Researcher: The target is a bacterial DUF4258 domain-containing protein. Its site spans helices, strands and loops, mixing histidines and arginines with nonpolar side chains.

Target sequence: MKEIIYSSHLKFRIKMRNIPFLLPKQIYQNAKERYFDVATGNKVAIKRVLYNGGERDMMVAYEENTSEIILITIHPLKLLQKFNRIKTKRWKKL

Starting 70-residue minibinder: MKKVDRREYEAKGREYIRFFRSEGYTVERILSFVEMELEYAYQDRAAGSYATRFDIAFYEFVRDELLKLL

Backbone model:
Amino acid sequence: MKEIIYSSHLKFRIKMRNIPFLLPKQIYQNAKERYFDVATGNKVAIKRVLYNGGERDMMVAYEENTSEIILITIHPLKLLQKFNRIKTKRWKKL
Amino acid sequence: MKKVDRREYEAKGREYIRFFRSEGYTVERILSFVEMELEYAYQDRAAGSYATRFDIAFYEFVRDELLKLL
């Protein structure tokens, strides 16, 4: 199995936004919904999680090479945002 | 509407740049992360949350500082 690595950018972002350290990895590992984002060239994993006292969709953007999965960033994801990215074909289902 | 704290996002922005440069990232590579984050934050701007407004102020500051190095 490929090693899962937090990018320096993700480390800084989770600290800045007070996101639980393990949450990005958990979203990546357990997501059933994944896309390729043509605007950034990253893959995106999406999972509904408990965050800040409520359930919400969160996305994790990641890169993948032959030996590693590199987690790049994490964001809450609103239904309208997800719909628009799919409708405009910015996000292509993997 | 709570104003974002300029001294806070500038201090964190300088810390961000120092951290990435110490990790060996080029200015151009750091800018690619910054532009990605700004794109996400601008899409959320209409909601006006404090977290989104802080992200915009923070990443715009970082971008402007990085551009001085090119």

Modeller: All the structures and outcomes we discuss are computed predictions, not laboratory measurements. Each variant is made from, and compared with, the best design so far, called the incumbent.

Researcher: What do glutamate 37 to threonine and tyrosine 40 to glutamine do in the binder's helix 2?

Modeller: The variant ranks far lower. Glu37 normally hydrogen-bonds to target His9, Thr73 and His75 and forms a salt bridge with Arg13, while Tyr40 rests against target Met59, His75 and Arg85. With both replaced, the binder cannot be placed reliably.

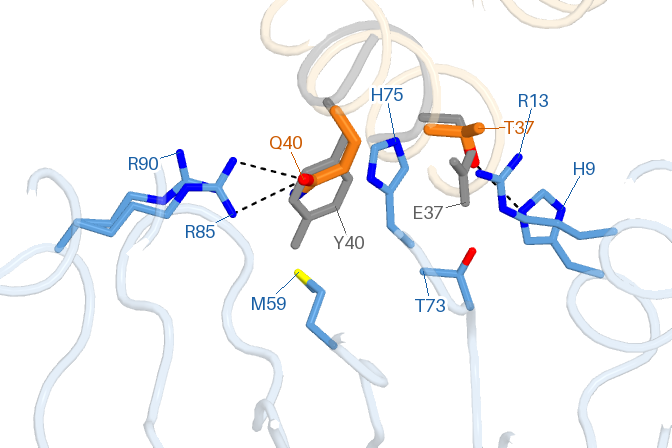
Glutamate 37 to threonine and tyrosine 40 to glutamine near target His9 and His75, with old side chains gray, new ones orange and target residues blue. In every panel, a dashed line is a polar contact in that particular model; the text counts only contacts that most of the models share.

Researcher: And glutamate 37 to asparagine alone?

Modeller: Predicted affinity decreases sharply, again without a dependable pose. A shorter, neutral amide apparently cannot sustain Glu37's polar network.

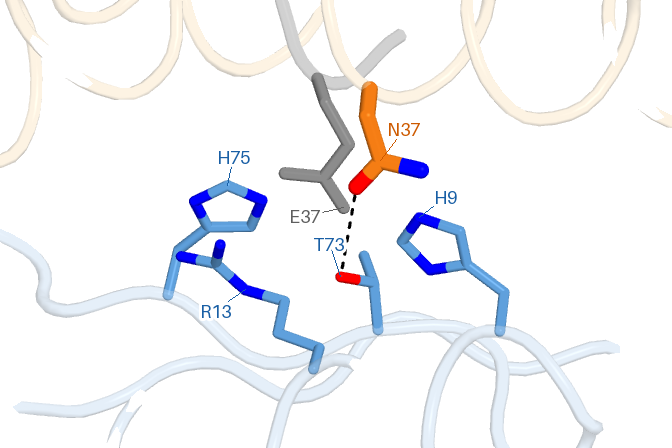
Glutamate 37 to asparagine, with target His9, Arg13, Thr73 and His75.

Researcher: Further along that helix, glutamine 43 to glutamate?

Modeller: It ranks higher and becomes the incumbent. A hydrogen bond to target Arg85 gives way to salt bridges with Arg85 and Arg90. An acid plausibly suits this basic patch, though charge may not be the whole explanation.

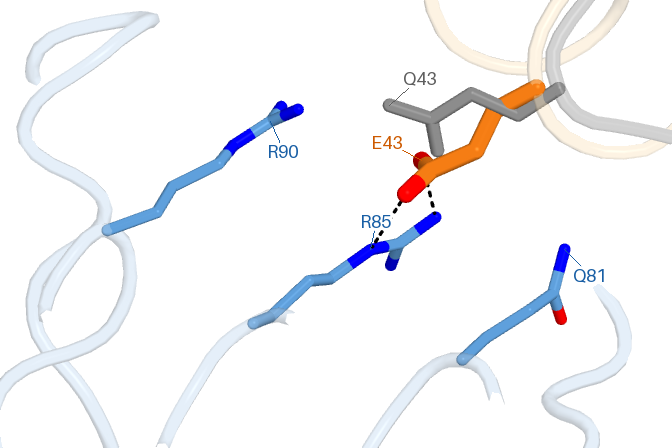
Glutamine 43 to glutamate, with target Arg85 and Arg90.

Researcher: What about tyrosine 16 to phenylalanine in helix 1, with aspartate 44 to threonine in helix 2?

Modeller: Predicted binding is reduced, and the pose becomes uncertain. The mutations remove Tyr16's hydroxyl, which bonds to target His9, and Asp44's carboxylate, which engages target Lys78 and Gln81. Either loss could be responsible.

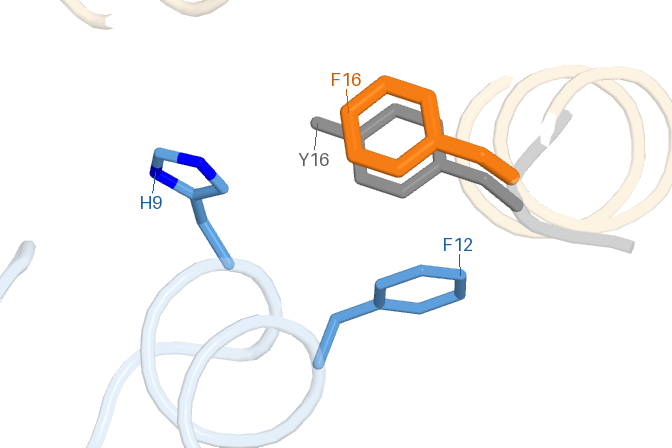
Tyrosine 16 to phenylalanine, with target His9 and Phe12.

Researcher: How does glutamate 37 to aspartate fare?

Modeller: It is predicted to be tolerated, though Glu37 stays. The shorter acid keeps the hydrogen bonds to target His9, Thr73 and His75 but loses the Arg13 salt bridge. Given the result for similarly sized asparagine, the carboxylate seems to matter more than length.

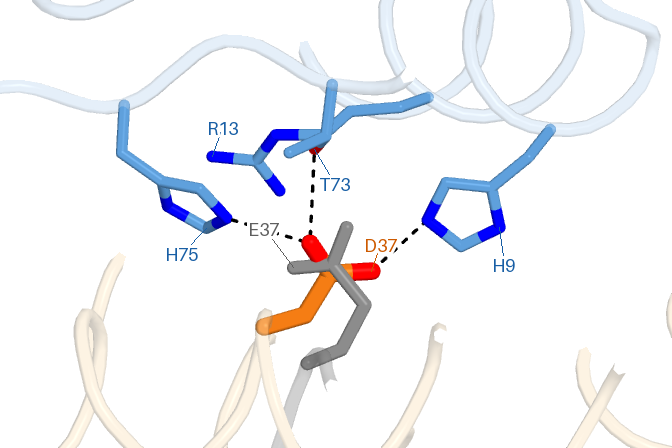
Glutamate 37 to aspartate, with target His9, Arg13, Thr73 and His75.

Researcher: In helix 1, phenylalanine 20 to methionine?

Modeller: Predicted affinity increases greatly, making this the incumbent. Met20 lies against target Ser8 and His9, as the ring did, and binder Glu23 now also meets Ser8. A flexible chain may let the helices fit together better, although the contacts hardly explain so large a gain.

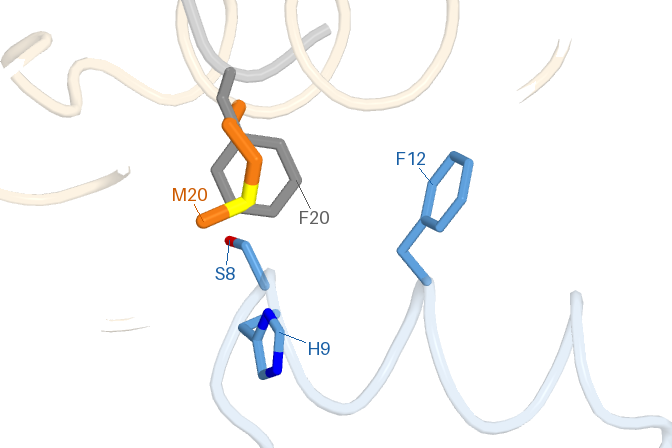
Phenylalanine 20 to methionine, with target Ser8 and His9.

Researcher: Glutamate 39 to asparagine in helix 2, plus phenylalanine 58 to histidine in helix 3?

Modeller: Predicted binding is essentially unchanged, so neither is kept. A hydrogen bond replaces the salt bridge to target Arg90, and His58 preserves the ring contact with target Met16.

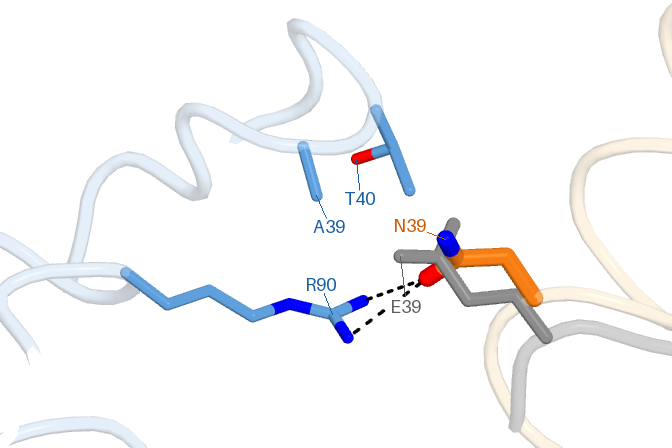
Glutamate 39 to asparagine, with target Thr40 and Arg90.

Researcher: What about phenylalanine 33 to lysine in helix 2?

Modeller: It ranks about level, and Phe33 remains. Lysine loses target Ile72 but still leans on His9, perhaps using its hydrocarbon stem in place of the ring.

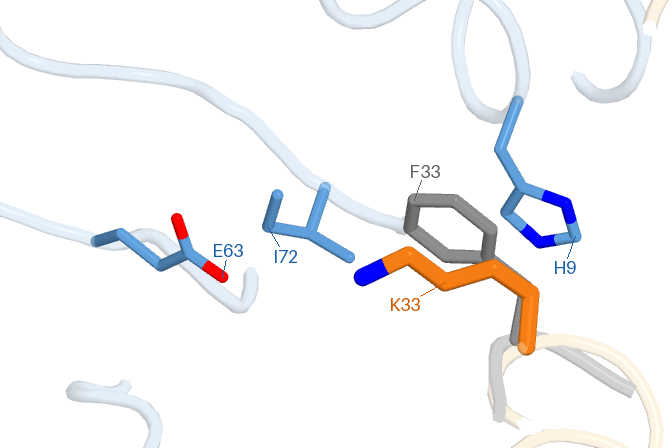
Phenylalanine 33 to lysine, with target His9 and Ile72.

Researcher: And alanine 51 to glycine in helix 3?

Modeller: Predicted affinity holds steady, and the incumbent stands. Either residue only grazes target Arg17, so the methyl group probably contributes little.

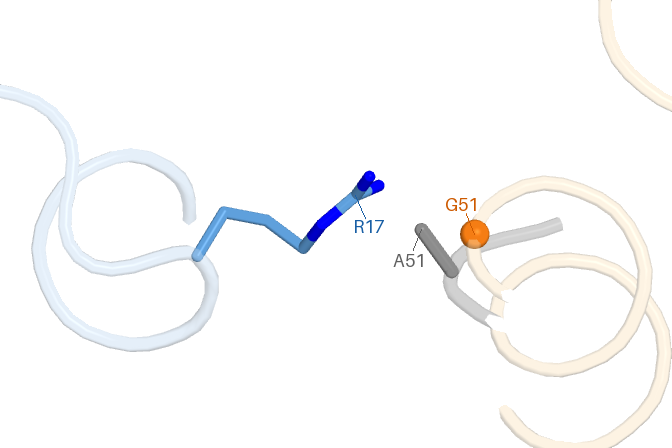
Alanine 51 to glycine, with target Arg17.

Researcher: Suppose we combine tyrosine 16 to asparagine with tyrosine 40 to valine?

Modeller: The pair is predicted to be tolerated but is not adopted. Asn16 keeps target Phe12 and loses His9. Val40 keeps target His75 but loses Met59, Arg85 and a hydrogen bond to target Asp37. New packing elsewhere, including binder Phe54 on target Met16, might compensate, but the contacts offer no clear explanation.

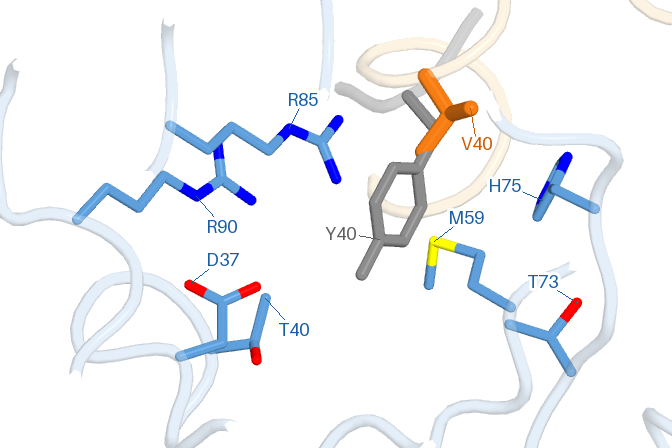
Tyrosine 40 to valine, with target Asp37, Met59, His75 and Arg85.

Researcher: In helix 2, methionine 36 to histidine?

Modeller: The ranking is about the same, so Met36 stays. Methionine covers target Ile72 and Thr73, whereas histidine settles against target Thr40, possibly trading one modest contact for another.

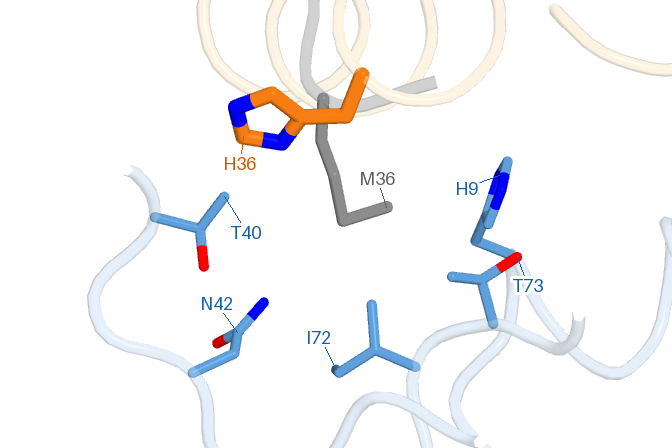
Methionine 36 to histidine, with target Thr40, Ile72 and Thr73.

Researcher: Earlier in that helix, arginine 29 to asparagine?

Modeller: Predicted binding is unchanged, as is the incumbent. Arg29 only brushes target Glu63 in this design, and asparagine makes no lasting contact, suggesting that this charge pair is dispensable.

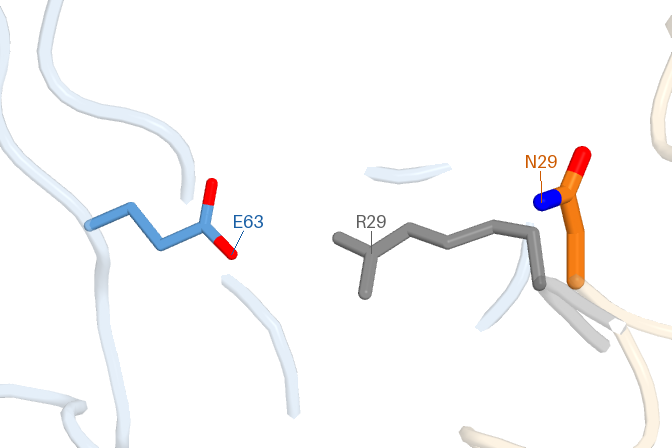
Arginine 29 to asparagine, with target Glu63.

Researcher: What does glutamate 43 to serine do?

Modeller: It ranks alongside the incumbent, which keeps Glu43. Serine barely reaches target Arg85 and gives up both salt bridges. Those bridges therefore seem unnecessary here, and may not fully explain glutamate's earlier advantage over glutamine.

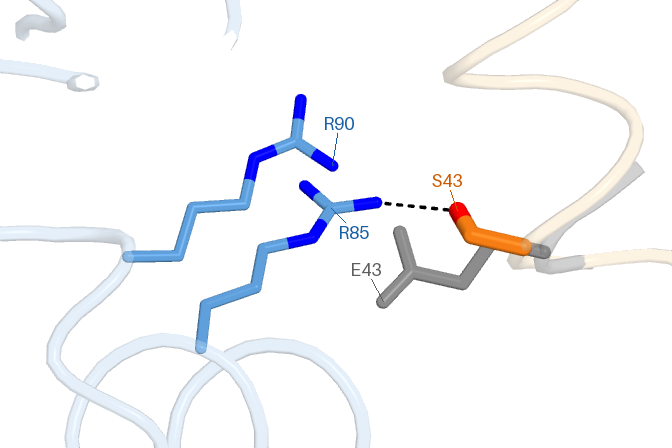
Glutamate 43 to serine, with target Arg85 and Arg90.

Researcher: Phenylalanine 54 to leucine, in helix 3?

Modeller: Expected affinity is much the same, and Phe54 is retained. Only a glancing contact with target Met16 disappears.

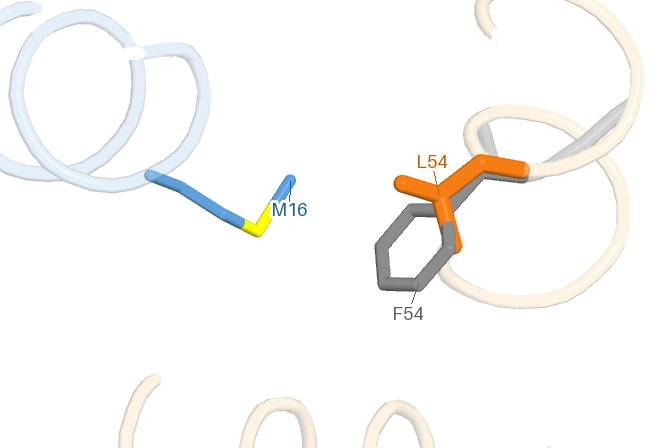
Phenylalanine 54 to leucine, with target Met16.

Researcher: And glutamate 10 to glutamine in helix 1?

Modeller: Predicted binding is unchanged, so Glu10 stays. Neither side chain steadily touches the target, which probably makes the charge unimportant.

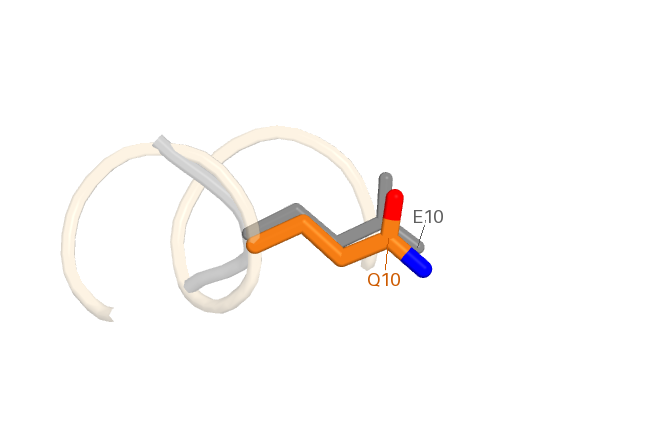
Glutamate 10 to glutamine, with no target residue close enough to draw.

Researcher: How about arginine 29 to tyrosine with glutamate 37 to tyrosine?

Modeller: The combination is predicted to be severely damaging. Tyr29 finds no stable partner. Tyr37 rests on target Thr73 without the acid's polar bonds, and binder Met36 loses target Ile72 and Thr73. Earlier variants point toward position 37 as the cause, though this pair does not isolate it.

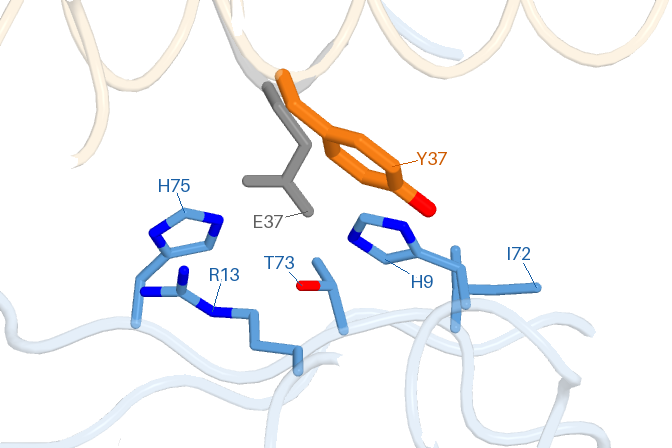
Glutamate 37 to tyrosine, with target His9, Thr73 and His75.

Researcher: In helix 1, phenylalanine 19 to tyrosine?

Modeller: It ranks about equally, leaving Phe19 in place. Both rings sit against target Ser8 and Phe12, and the added hydroxyl gains no bond to the target.

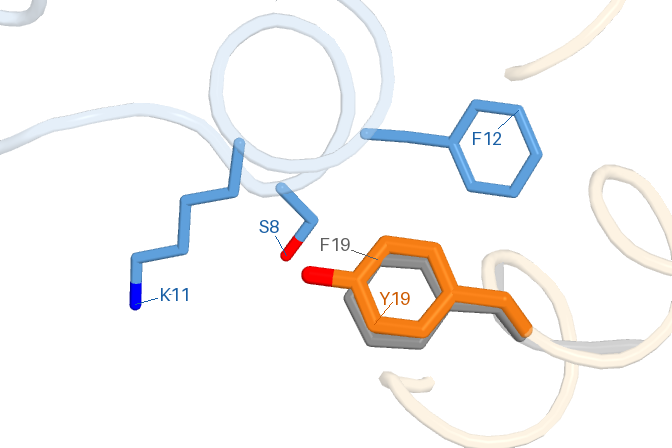
Phenylalanine 19 to tyrosine, with target Ser8 and Phe12.

Researcher: Glutamate 39 to leucine with alanine 47 to serine, both in helix 2?

Modeller: Together they are expected to enhance affinity, and both enter the incumbent. Leu39 replaces the salt bridge to target Arg90 with packing, perhaps along the arginine's hydrocarbon stem. Ser47, like alanine, only skims target Lys78, while binder Tyr25 gains a hydrogen bond to the backbone of target Ser8. Neither mutation can take sole credit.

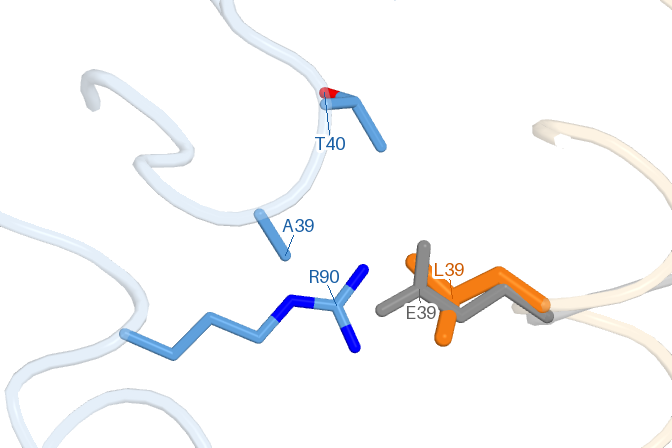
Glutamate 39 to leucine, with target Thr40 and Arg90.

Researcher: And tyrosine 16 to methionine?

Modeller: This is predicted to be tolerated, but Tyr16 stays. Methionine still contacts target His9 and Phe12, although binder positions 16 and 37 both lose hydrogen bonds to His9. New contacts, including a salt bridge from binder Glu23 to target Lys11, may offset that.

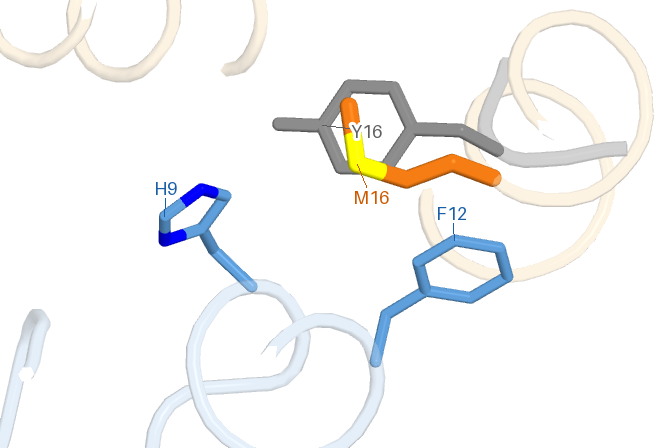
Tyrosine 16 to methionine, with target His9 and Phe12.

Researcher: Which design ranks highest overall?

Modeller: The one carrying phenylalanine 20 to methionine, glutamate 39 to leucine, glutamine 43 to glutamate and alanine 47 to serine. It ranks far higher than the start, with a confidently predicted interface.

Final sequence: MKKVDRREYEAKGREYIRFMRSEGYTVERILSFVEMELLYAYEDRASGSYATRFDIAFYEFVRDELLKLL

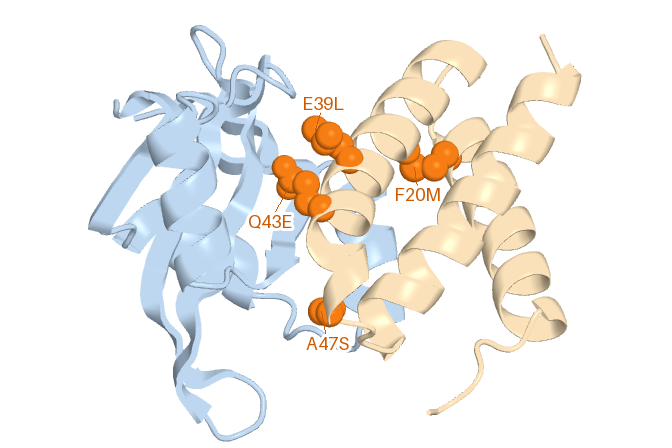
The final complex, with the target pale blue, the binder pale orange and side chains that differ from the start as orange spheres.

Researcher: So what does this target want from a binder?

Modeller: The predictions favor an acid at binder position 37, either glutamate or aspartate, facing target His9, Thr73 and His75. They strongly prefer flexible methionine to phenylalanine at 20, against target Ser8 and His9. Near target Arg85 and Arg90, they favor glutamate over glutamine at 43, though serine also serves, and leucine at 39 when paired with serine at 47.

Around these, binder Tyr16, Phe19, Phe33, Met36 and Tyr40 supply packing, and each accepts some substitution. Binder Asp44 pairs with target Lys78, and binder Asp55 with target Arg13 and Arg17, but no variant isolates either acid. The predictions argue against neutral or bulky replacements at 37, and against combining phenylalanine at 16 with threonine at 44.